# Substitutions in an antibody Fv against a dinitrogenase iron-molybdenum cofactor biosynthesis domain-containing protein

The surface covered by this antibody Fv consisted mostly of loops, one rich in arginine and another bearing hydrophobic side chains and glycines, together with an aspartate and a tyrosine on a strand. It belonged to a dinitrogenase iron-molybdenum cofactor biosynthesis domain-containing protein. All structures and outcomes described here were computational predictions, and none was measured.

Target sequence: MKIAVSATGQNKESILDRRFGRCDYFLIFDTENGEVKAIGNNGVLSGGGAGIAAASQVIEENAEAIITGNLGPNAFELIEKAGIKSYSCVELPAFKAVEMLKENQLTEINTSGNAHNGMK

Starting design: VH: EVQLVQSGAEVKKPGASVKVSCKASGYTVASRAMHWVRQAPGQGLEWIGGIPLFIDKIFYRRKFQGRVTMTADTSTSTVYMELSSLRSEDTAVYYCARDGEGFDAFDYWGQGTLVTVSS VL: DVQVTQSPSSLSASVGDRVTITCRSSESLLDEEGENALSWYLHKPGKAPQLLIYEASDRASGVPDRFSGSGSGTDFTLTISSLQPEDFATYYCQQYLSTPLTFGQGTKVEIK

Structure prediction before any mutation:
């Protein structure tokens, strides 16, 4: 099973980045052989199209699941159409997020991501 | 600890080129985007361009397109900005700055390099 | 291109004063994931700029809590709750939603 994690760095210990479209890396975990592949996010600095570019790139890597924090409406639509399930996770090392998914401890993202509503 | 150390001040004549270096330490230079920003005397900050080394894209501000080239040498952890066809209005302090881990604001900056263009 | 405009261009204040600087963007800075792509910097002559605030309201590491950012969309504010001697500087807002990345014109905070 290939699992894509939005991350702040290129190592499996890198912290999960809750921003899907603007993270610097996607880490592709292969749970069958234990391998991890890092890919740079082509969507960085792309403005309003970043989510679409990121989603297309993850789909091209044949990810079967995505772990992130938030998912914008355009990225969500592409990922859903591709039959890929997405999950929300807090900031922690990416390999731990994969372990939590395997333990069925993550909440599935079933709607487009939430806008920050100014509660800070 | 993260540090960005730039090359020293330069004096150039109009029409020449300048190449400013930015040596990174305390992190893997290829893991972050590097940006170049300048400040001319009496002016604000102006973004020149950015090189996100983890992908095959370079971004230049339109007014510098054709005169600026950004490159990197990951074996020496050094990023370069070269500005050609210099004019007097290119006199400025030039900064390198990296984007932050997990956000795109510039969390570390080089000390600045004064480039003076005079006849 | 996205433009950001600061107000005021300069101000005079005393140590202990509350200082407020505004930044207005020509377009919304909210991204698809609901984060505002706006930062604030402090800049003193002869030194590199220093990041104060990112994502409109998050303080950078090591930044004192007298600095706070607020706002969303097009209107943003930097507040210094009690001005200190080291806070006399020029302040810049910056958008990073899209290229070209753009800075405000700056706000110079001077001792009265």
């Amino acid at each position: 099973m290939k699992i894509a994690v939005s991350a702040t760095g290129q190592n499996k210990e890198s912290i999960l980045d809750r921003r899907f479209g603007r993270c610097d890396y996607f880490l592709i975990f292969d749970t069958e052989n234990g391998e991890v592949k890092a890919i740079g996010n082509n969507g960085v600095l792309s403005g309003g199209g970043a989510g679409i570019a990121a989603a297309s790139q993850v789909i091209e890597e044949n990810a079967e699941a995505i772990i992130t924090g938030n998912l914008g409406p355009n990225a969500f639509e592409l990922i859903e159409k591709a039959g890929i399930k997405s999950y929300s996770c807090v900031e922690l090392p990416a390999f731990k997020a994969v372990e939590m998914l395997k333990e069925n401890q993550l909440t599935e993202i079933n709607t487009s991501g939430n806008a920050h509503n100014g509660m800070k | 600890e993260v540090q960005l150390v730039q090359s020293g001040a330069e004096v150039k004549k109009p029409g020449a080129s300048v190449k400013v270096s930015c040596k990174a330490s305390g992190y893997t230079v290829a893991s972050r985007a590097m940006h170049w920003v300048r400040q001319a005397p009496g002016q604000g900050l102006e973004w020149i361009g950015g090189i996100p080394l983890f992908i095959d894209k370079i971004f230049y501000r339109r007014k510098f397109q054709g005169r600026v080239t950004m490159t990197a040498d990951t074996s020496t952890s050094t990023v370069y900005m070269e500005l050609s066809s210099l004019r007097s209005e290119d006199t400025a302090v030039y900064y390198c700055a990296r984007d932050g881990e997990g956000f795109d604001a510039f969390d570390y900056w080089g000390q600045g390099t004064l480039v003076t263009v005079s006849s | 291109d996205v433009q950001v405009t600061q107000s005021p261009s300069s101000l005079s204040a005393s140590v202990g004063d509350r200082v407020t600087i505004t930044c207005r963007s020509s377009e919304s800075l909210l991204d698809e994931e609901g984060e505002n792509a706006l930062s604030w910097y402090l800049h003193k002559p002869g030194k590199a700029p220093q990041l104060l605030i990112y994502e409109a309201s998050d303080r950078a590491s090591g930044v004192p809590d007298r600095f706070s950012g607020s706002g969303s969309g097009t209107d943003f504010t930097l507040t210094i709750s009690s001005l200190q001697p080291e806070d006399f500087a020029t302040y810049y807002c910056q958008q990073y939603l899209s290229t070209p990345l753009t800075f405000g014109q700056g706000t110079k905070v001077e001792i009265k």

The prefixes H: and L: mark the binder's heavy and light chains, and unprefixed residues belong to the target. Numbering runs sequentially along each chain and follows no antibody scheme.

In the starting design, CDR-H2 lay against Tyr25, Val44 and Leu45, while H:Arg32 formed a salt bridge with Asp24 and H:Asp104 formed one with Arg19. L:Glu33 was hydrogen-bonded to the backbone of Phe20 and Gly21. Each candidate was built from and compared with the current lead, meaning the best design up to that point.

1. L:Glu35Phe, in CDR-L1, scored far above the starting design and became the current lead. The glutamate had made no stable contact with the target, whereas the phenylalanine rested against Arg18, Arg19 and Asn70. Nearby, L:Glu33 gained contacts with Asn70 and Leu71. An aromatic ring can lie along an arginine's hydrocarbon stem or flat guanidinium group, which probably suited this patch better than an unpaired charge.

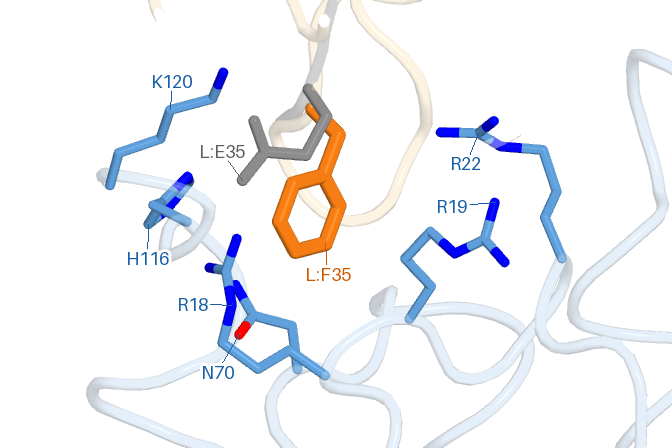
L:Glu35Phe is shown with the old side chain in gray, the new one in orange and target residues, including Arg18, Arg19 and Asn70, in blue. In every panel, a dashed line is a polar contact in that particular model; the discussion ignores those that don't recur across predictions.

2. H:Phe54Tyr, in CDR-H2, scored about level with the current lead and was not kept. Both rings contacted Asp24, Tyr25 and Val44, and the new hydroxyl added a hydrogen bond to Asp24. That bond may only have repaid the cost of removing water from the two polar groups.

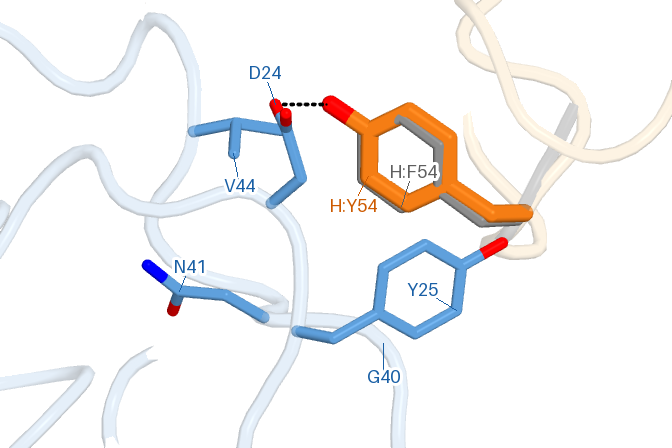
H:Phe54Tyr is shown with Asp24, Tyr25 and Val44.

3. The candidate combining H:Ile55Thr in CDR-H2 with L:Asp31Glu in CDR-L1 scored below the current lead and was dropped. Isoleucine had covered Gly40, Asn42 and Val44, but the smaller, more polar threonine reached only Gly40. L:Glu31 preserved the aspartate's salt bridge to Arg22, while L:Phe35 lost contact with Arg18 and Asn70. Reduced packing on either chain could have been responsible.

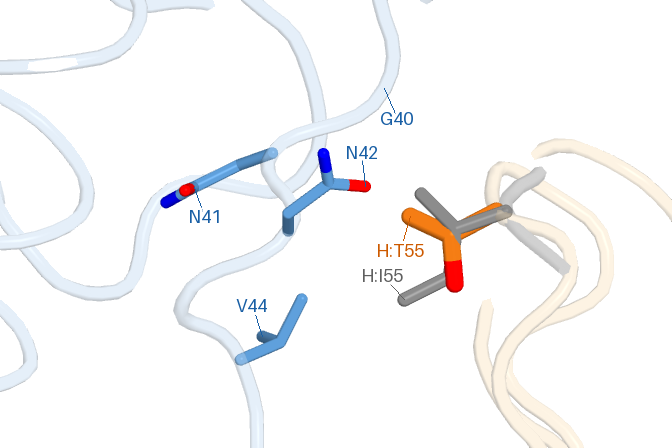
H:Ile55Thr appears beside Gly40, Asn42 and Val44.

4. Together, L:Leu97Tyr and L:Ser98Asp in CDR-L3 scored above the current lead, and both were carried forward. The old residues had only grazed Gly47, and both new ones settled against it. L:Tyr97 also formed main-chain hydrogen bonds with Arg22 and Gly47, plus a bond to the backbone of Gly48. Glycines leave their backbone accessible, so a closer fit there was a plausible cause, although neither substitution was tested alone.

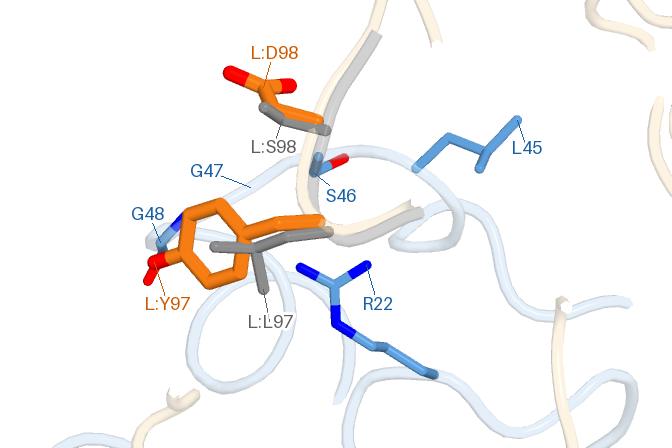
L:Leu97Tyr and L:Ser98Asp are shown with Arg22, Gly47 and Gly48.

5. H:Phe54Tyr, tried on this new background, scored about the same as the current lead. The tyrosine again kept the phenylalanine's packing and added a hydrogen bond to Asp24 without evident benefit, so phenylalanine stayed.

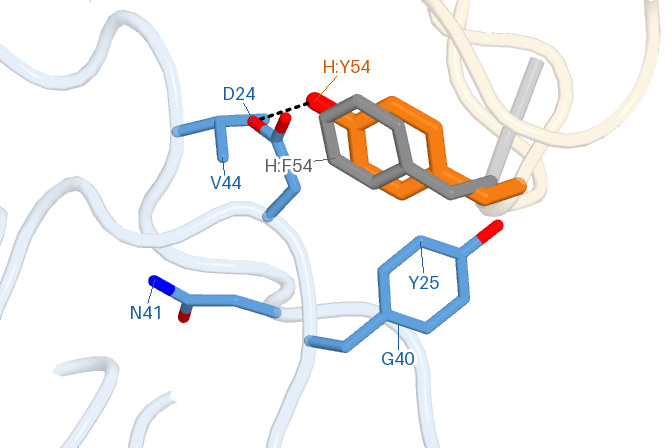
H:Phe54Tyr is drawn among Asp24, Tyr25, Gly40 and Val44.

6. Pairing H:Arg32Lys in CDR-H1 with H:Phe54Tyr gave a candidate that scored on a par with the current lead and was set aside. Lysine reproduced the arginine's salt bridge to Asp24 and its hydrogen bond to the Thr8 backbone. The tyrosine behaved much as before, also touching Gly40. Either positive side chain appeared adequate here.

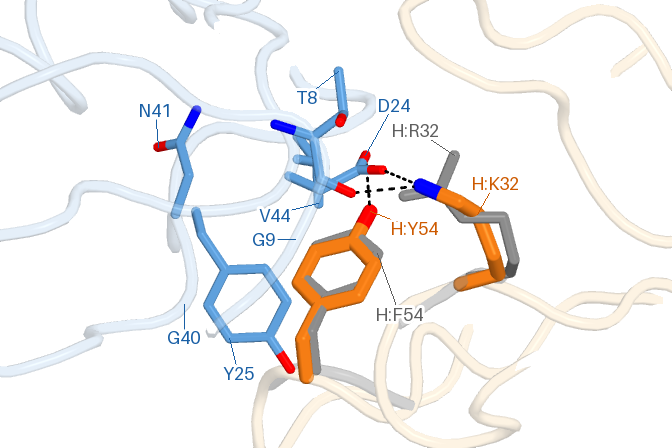
H:Arg32Lys and H:Phe54Tyr appear with Thr8, Asp24, Tyr25 and Val44.

7. L:Glu33His, in CDR-L1, scored below the current lead and was discarded. Histidine retained hydrogen bonds to Phe20, Gly21 and Asn70, but gave up Leu71 and lay against Arg19 and Arg22. The contacts alone did not explain the decline. A carboxylate may have better complemented the backbone amides and positive charge of this loop.

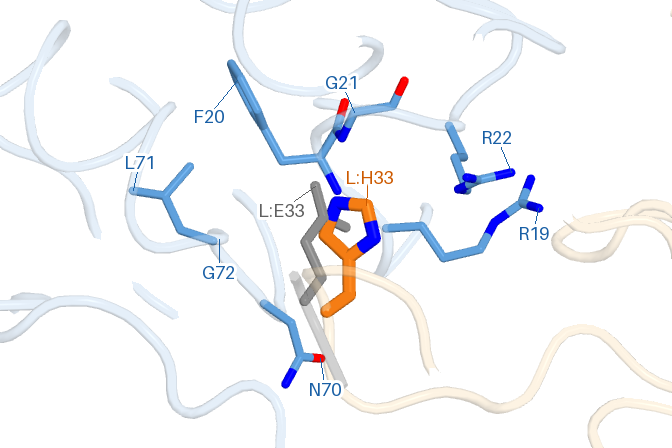
L:Glu33His is shown with Arg19, Phe20, Gly21, Arg22 and Asn70.

8. With H:Asp104Leu in CDR-H3, the candidate scored far below the current lead and was rejected. Leucine still touched Arg19 but could not replace the aspartate's salt bridge. H:Arg32 also lost its bonds to Thr8 and Asp24, and H:Pro52 left Val44. Removing the charge partner of Arg19 seemed to unsettle the wider heavy-chain interface.

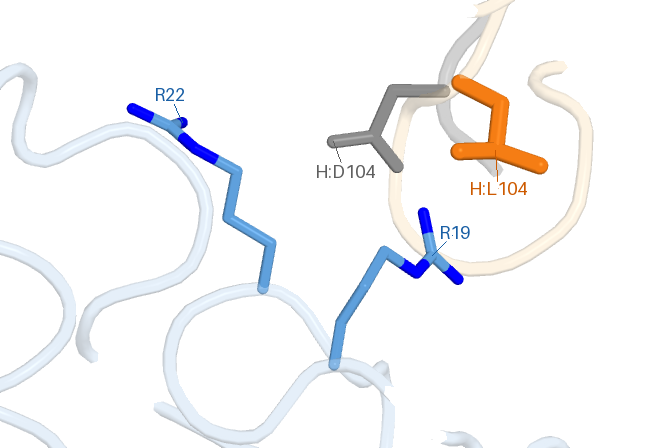
H:Asp104Leu appears beside Arg19 and Arg22.

9. L:Leu101Gln, in CDR-L3, scored roughly even with the current lead and was not adopted. Both side chains merely brushed Leu45, which probably explained why a polar residue could stand in for a hydrophobic one.

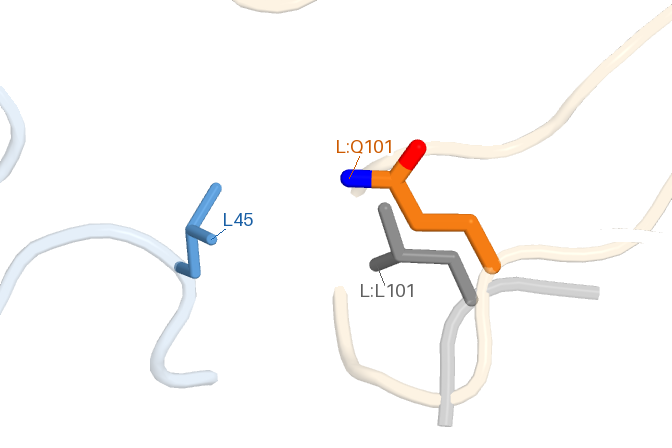
L:Leu101Gln is drawn with Leu45.

10. H:Arg32Asn in CDR-H1 and H:Pro52Ser in CDR-H2 jointly scored far below the current lead, and neither was kept. Arginine had bonded to Thr8 and Asp24, and proline had rested on Val44, but their replacements made no lasting contact. H:Phe54 also withdrew from Asp24 and Val44. The effects of lost charge and lost hydrophobic packing could not be separated.

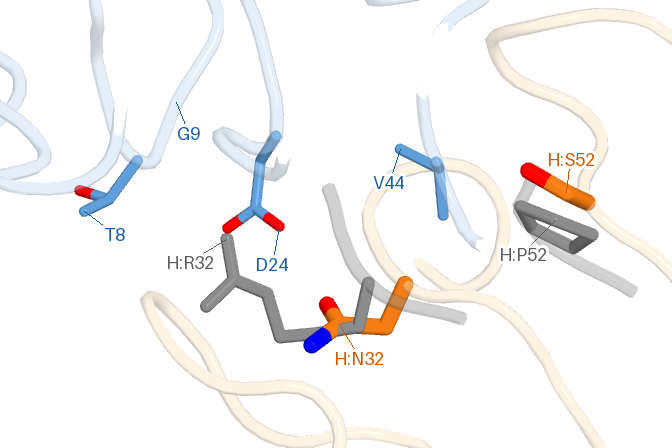
H:Arg32Asn and H:Pro52Ser are shown with Thr8, Asp24 and Val44.

11. The combination of H:Asp104Ser and L:Phe35Glu scored far below the current lead and was dropped. The complex could not be modelled reliably, so its contacts were unknown. The substitutions removed both a salt bridge to Arg19 and the ring lying against it, and the outcome agreed with the earlier single substitutions at these positions.

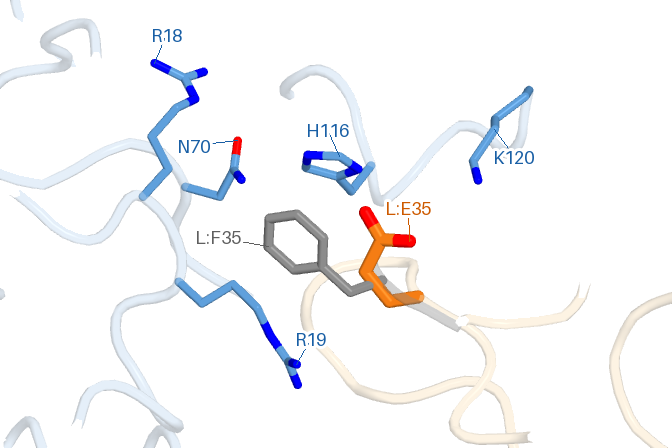
L:Phe35Glu is drawn with Arg18, Arg19 and Asn70.

12. A candidate carrying L:Glu33Tyr and L:Asp98His scored far below the current lead and went no further. Tyrosine kept the bonds to the Phe20 and Gly21 backbone but lost packing against Phe20 and Leu71, while histidine only skimmed Gly47. The salt bridge from H:Asp104 to Arg19 also disappeared. Removing two negative charges near an arginine-rich surface was a likely contributor.

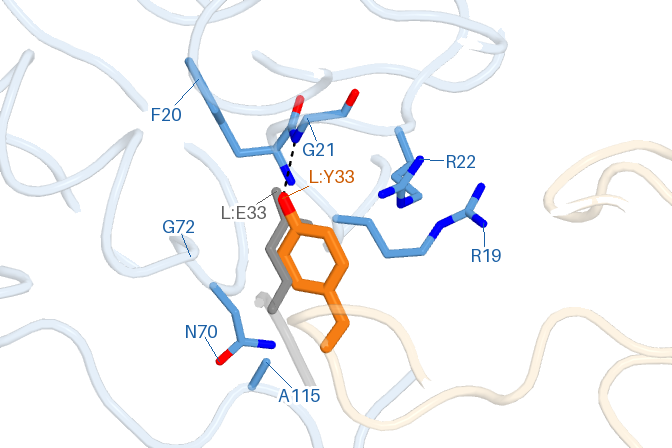
L:Glu33Tyr appears with Arg19, Phe20, Gly21, Arg22 and Asn70.

13. H:Asp99Lys, in CDR-H3, scored above the current lead and replaced it. The aspartate had sat close to the similarly charged Asp24, and lysine formed a salt bridge there instead. Turning repulsion into attraction apparently outweighed two costs: the lysine lay near the positive Arg19, and H:Arg32 lost its own bridge to Asp24.

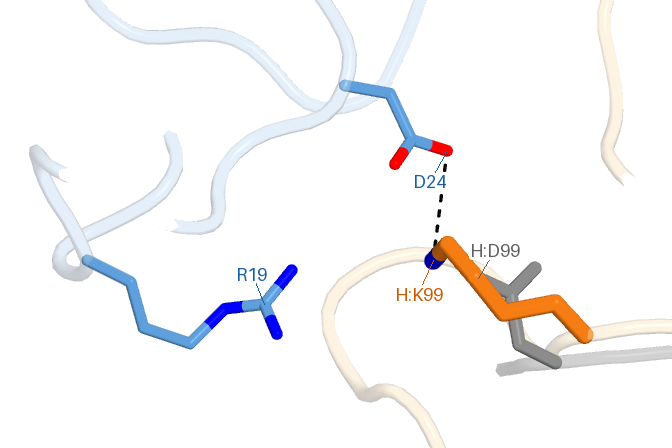
H:Asp99Lys is shown with Arg19 and Asp24.

14. L:Phe35Ile scored about level with the current lead, which kept its phenylalanine. The ring had contacted Arg18, Arg19 and Asn70, whereas isoleucine contacted only Arg19. Taken with the results for glutamate, this suggested that hydrophobic contact with Arg19 mattered more than aromaticity.

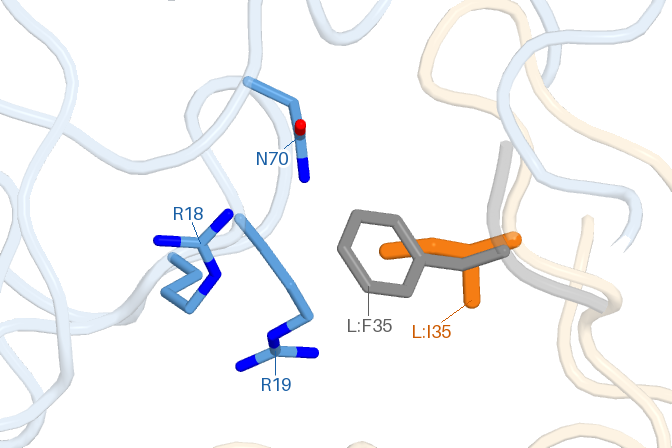
L:Phe35Ile appears beside Arg18, Arg19 and Asn70.

15. The adjacent CDR-H3 substitutions H:Phe103Tyr and H:Asp104Ala scored below the current lead and were not retained. Either ring made only marginal contact with Arg19, and alanine gave up the aspartate's salt bridge to it. That loss was the likelier cause, perhaps softened by a new bridge from L:Glu55 to Arg19.

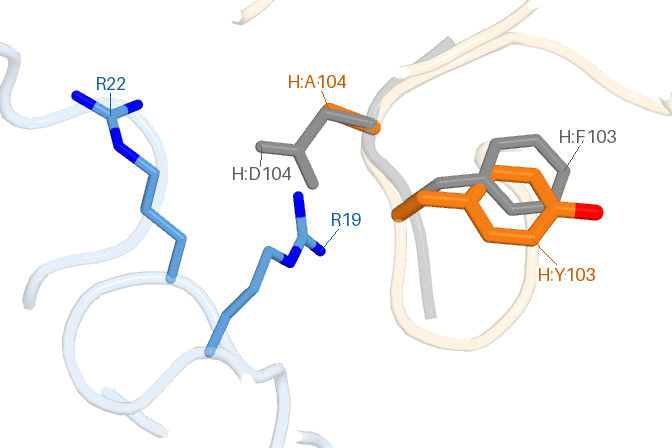
H:Phe103Tyr and H:Asp104Ala are drawn with Arg19 and Arg22.

16. With H:Gly102Ala in CDR-H3 and L:Tyr96Gly in CDR-L3, the candidate scored much the same as the current lead, which stayed in place. Alanine preserved the glycine's main-chain hydrogen bond to Arg19, and the removed tyrosine had scarcely reached Arg22. Elsewhere, H:Glu101 lost contact with Thr8 while H:Arg32 regained its bridge to Asp24, changes that may have offset each other.

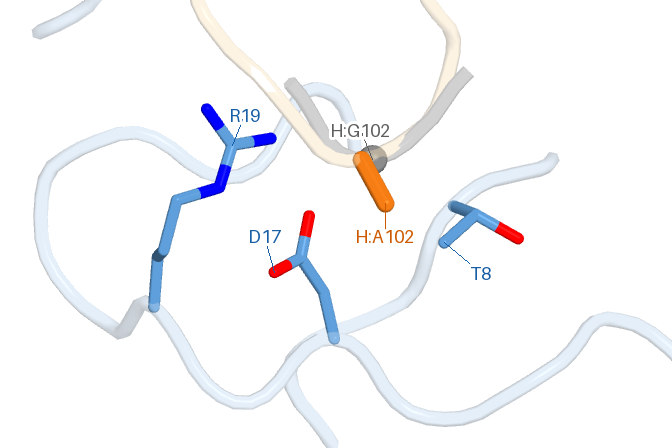
H:Gly102Ala is shown with Thr8, Asp17 and Arg19.

The best design overall was candidate 13, which carried L:Glu35Phe, L:Leu97Tyr, L:Ser98Asp and H:Asp99Lys. It scored far above the starting design, and its interface was predicted with confidence.

Final design: VH: EVQLVQSGAEVKKPGASVKVSCKASGYTVASRAMHWVRQAPGQGLEWIGGIPLFIDKIFYRRKFQGRVTMTADTSTSTVYMELSSLRSEDTAVYYCARKGEGFDAFDYWGQGTLVTVSS VL: DVQVTQSPSSLSASVGDRVTITCRSSESLLDEEGFNALSWYLHKPGKAPQLLIYEASDRASGVPDRFSGSGSGTDFTLTISSLQPEDFATYYCQQYYDTPLTFGQGTKVEIK

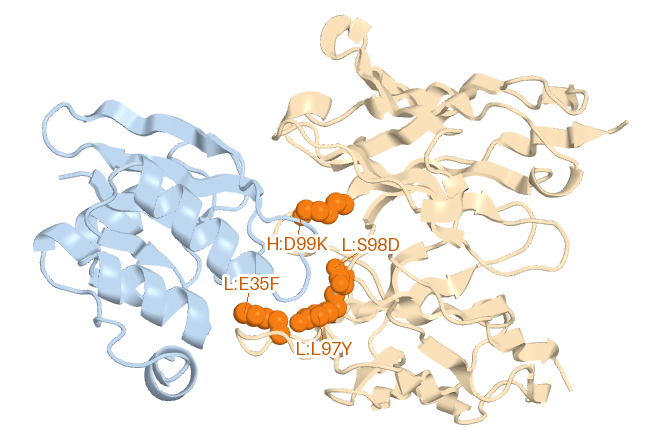
The final complex is shown with the target in pale blue, the binder in pale orange and the side chains that differ from the start as orange spheres.

Around the target's arginine-rich loop, the predictions favored a mixture of hydrophobic packing and negative charge: phenylalanine or isoleucine at L:35 against Arg19, H:Asp104 paired with that arginine, and L:Glu33 at the Phe20 and Gly21 backbone. Near Asp24 they favored positive charge, with lysine at H:99 and either arginine or lysine accepted at H:32. The surface around Tyr25, Gly40 and Val44 was suited by phenylalanine or tyrosine at H:54, flanked by H:Pro52 and H:Ile55, while L:Tyr97 and L:Asp98 fitted against Gly47. Support for those last four residues came only from paired substitutions.

An extra hydrogen bond from H:54 brought no predicted gain in binding. The predictions argued against an acidic residue at L:35 or H:99, against neutralizing H:Asp104 or L:Glu33, and against placing small polar residues at H:32 and H:52 together.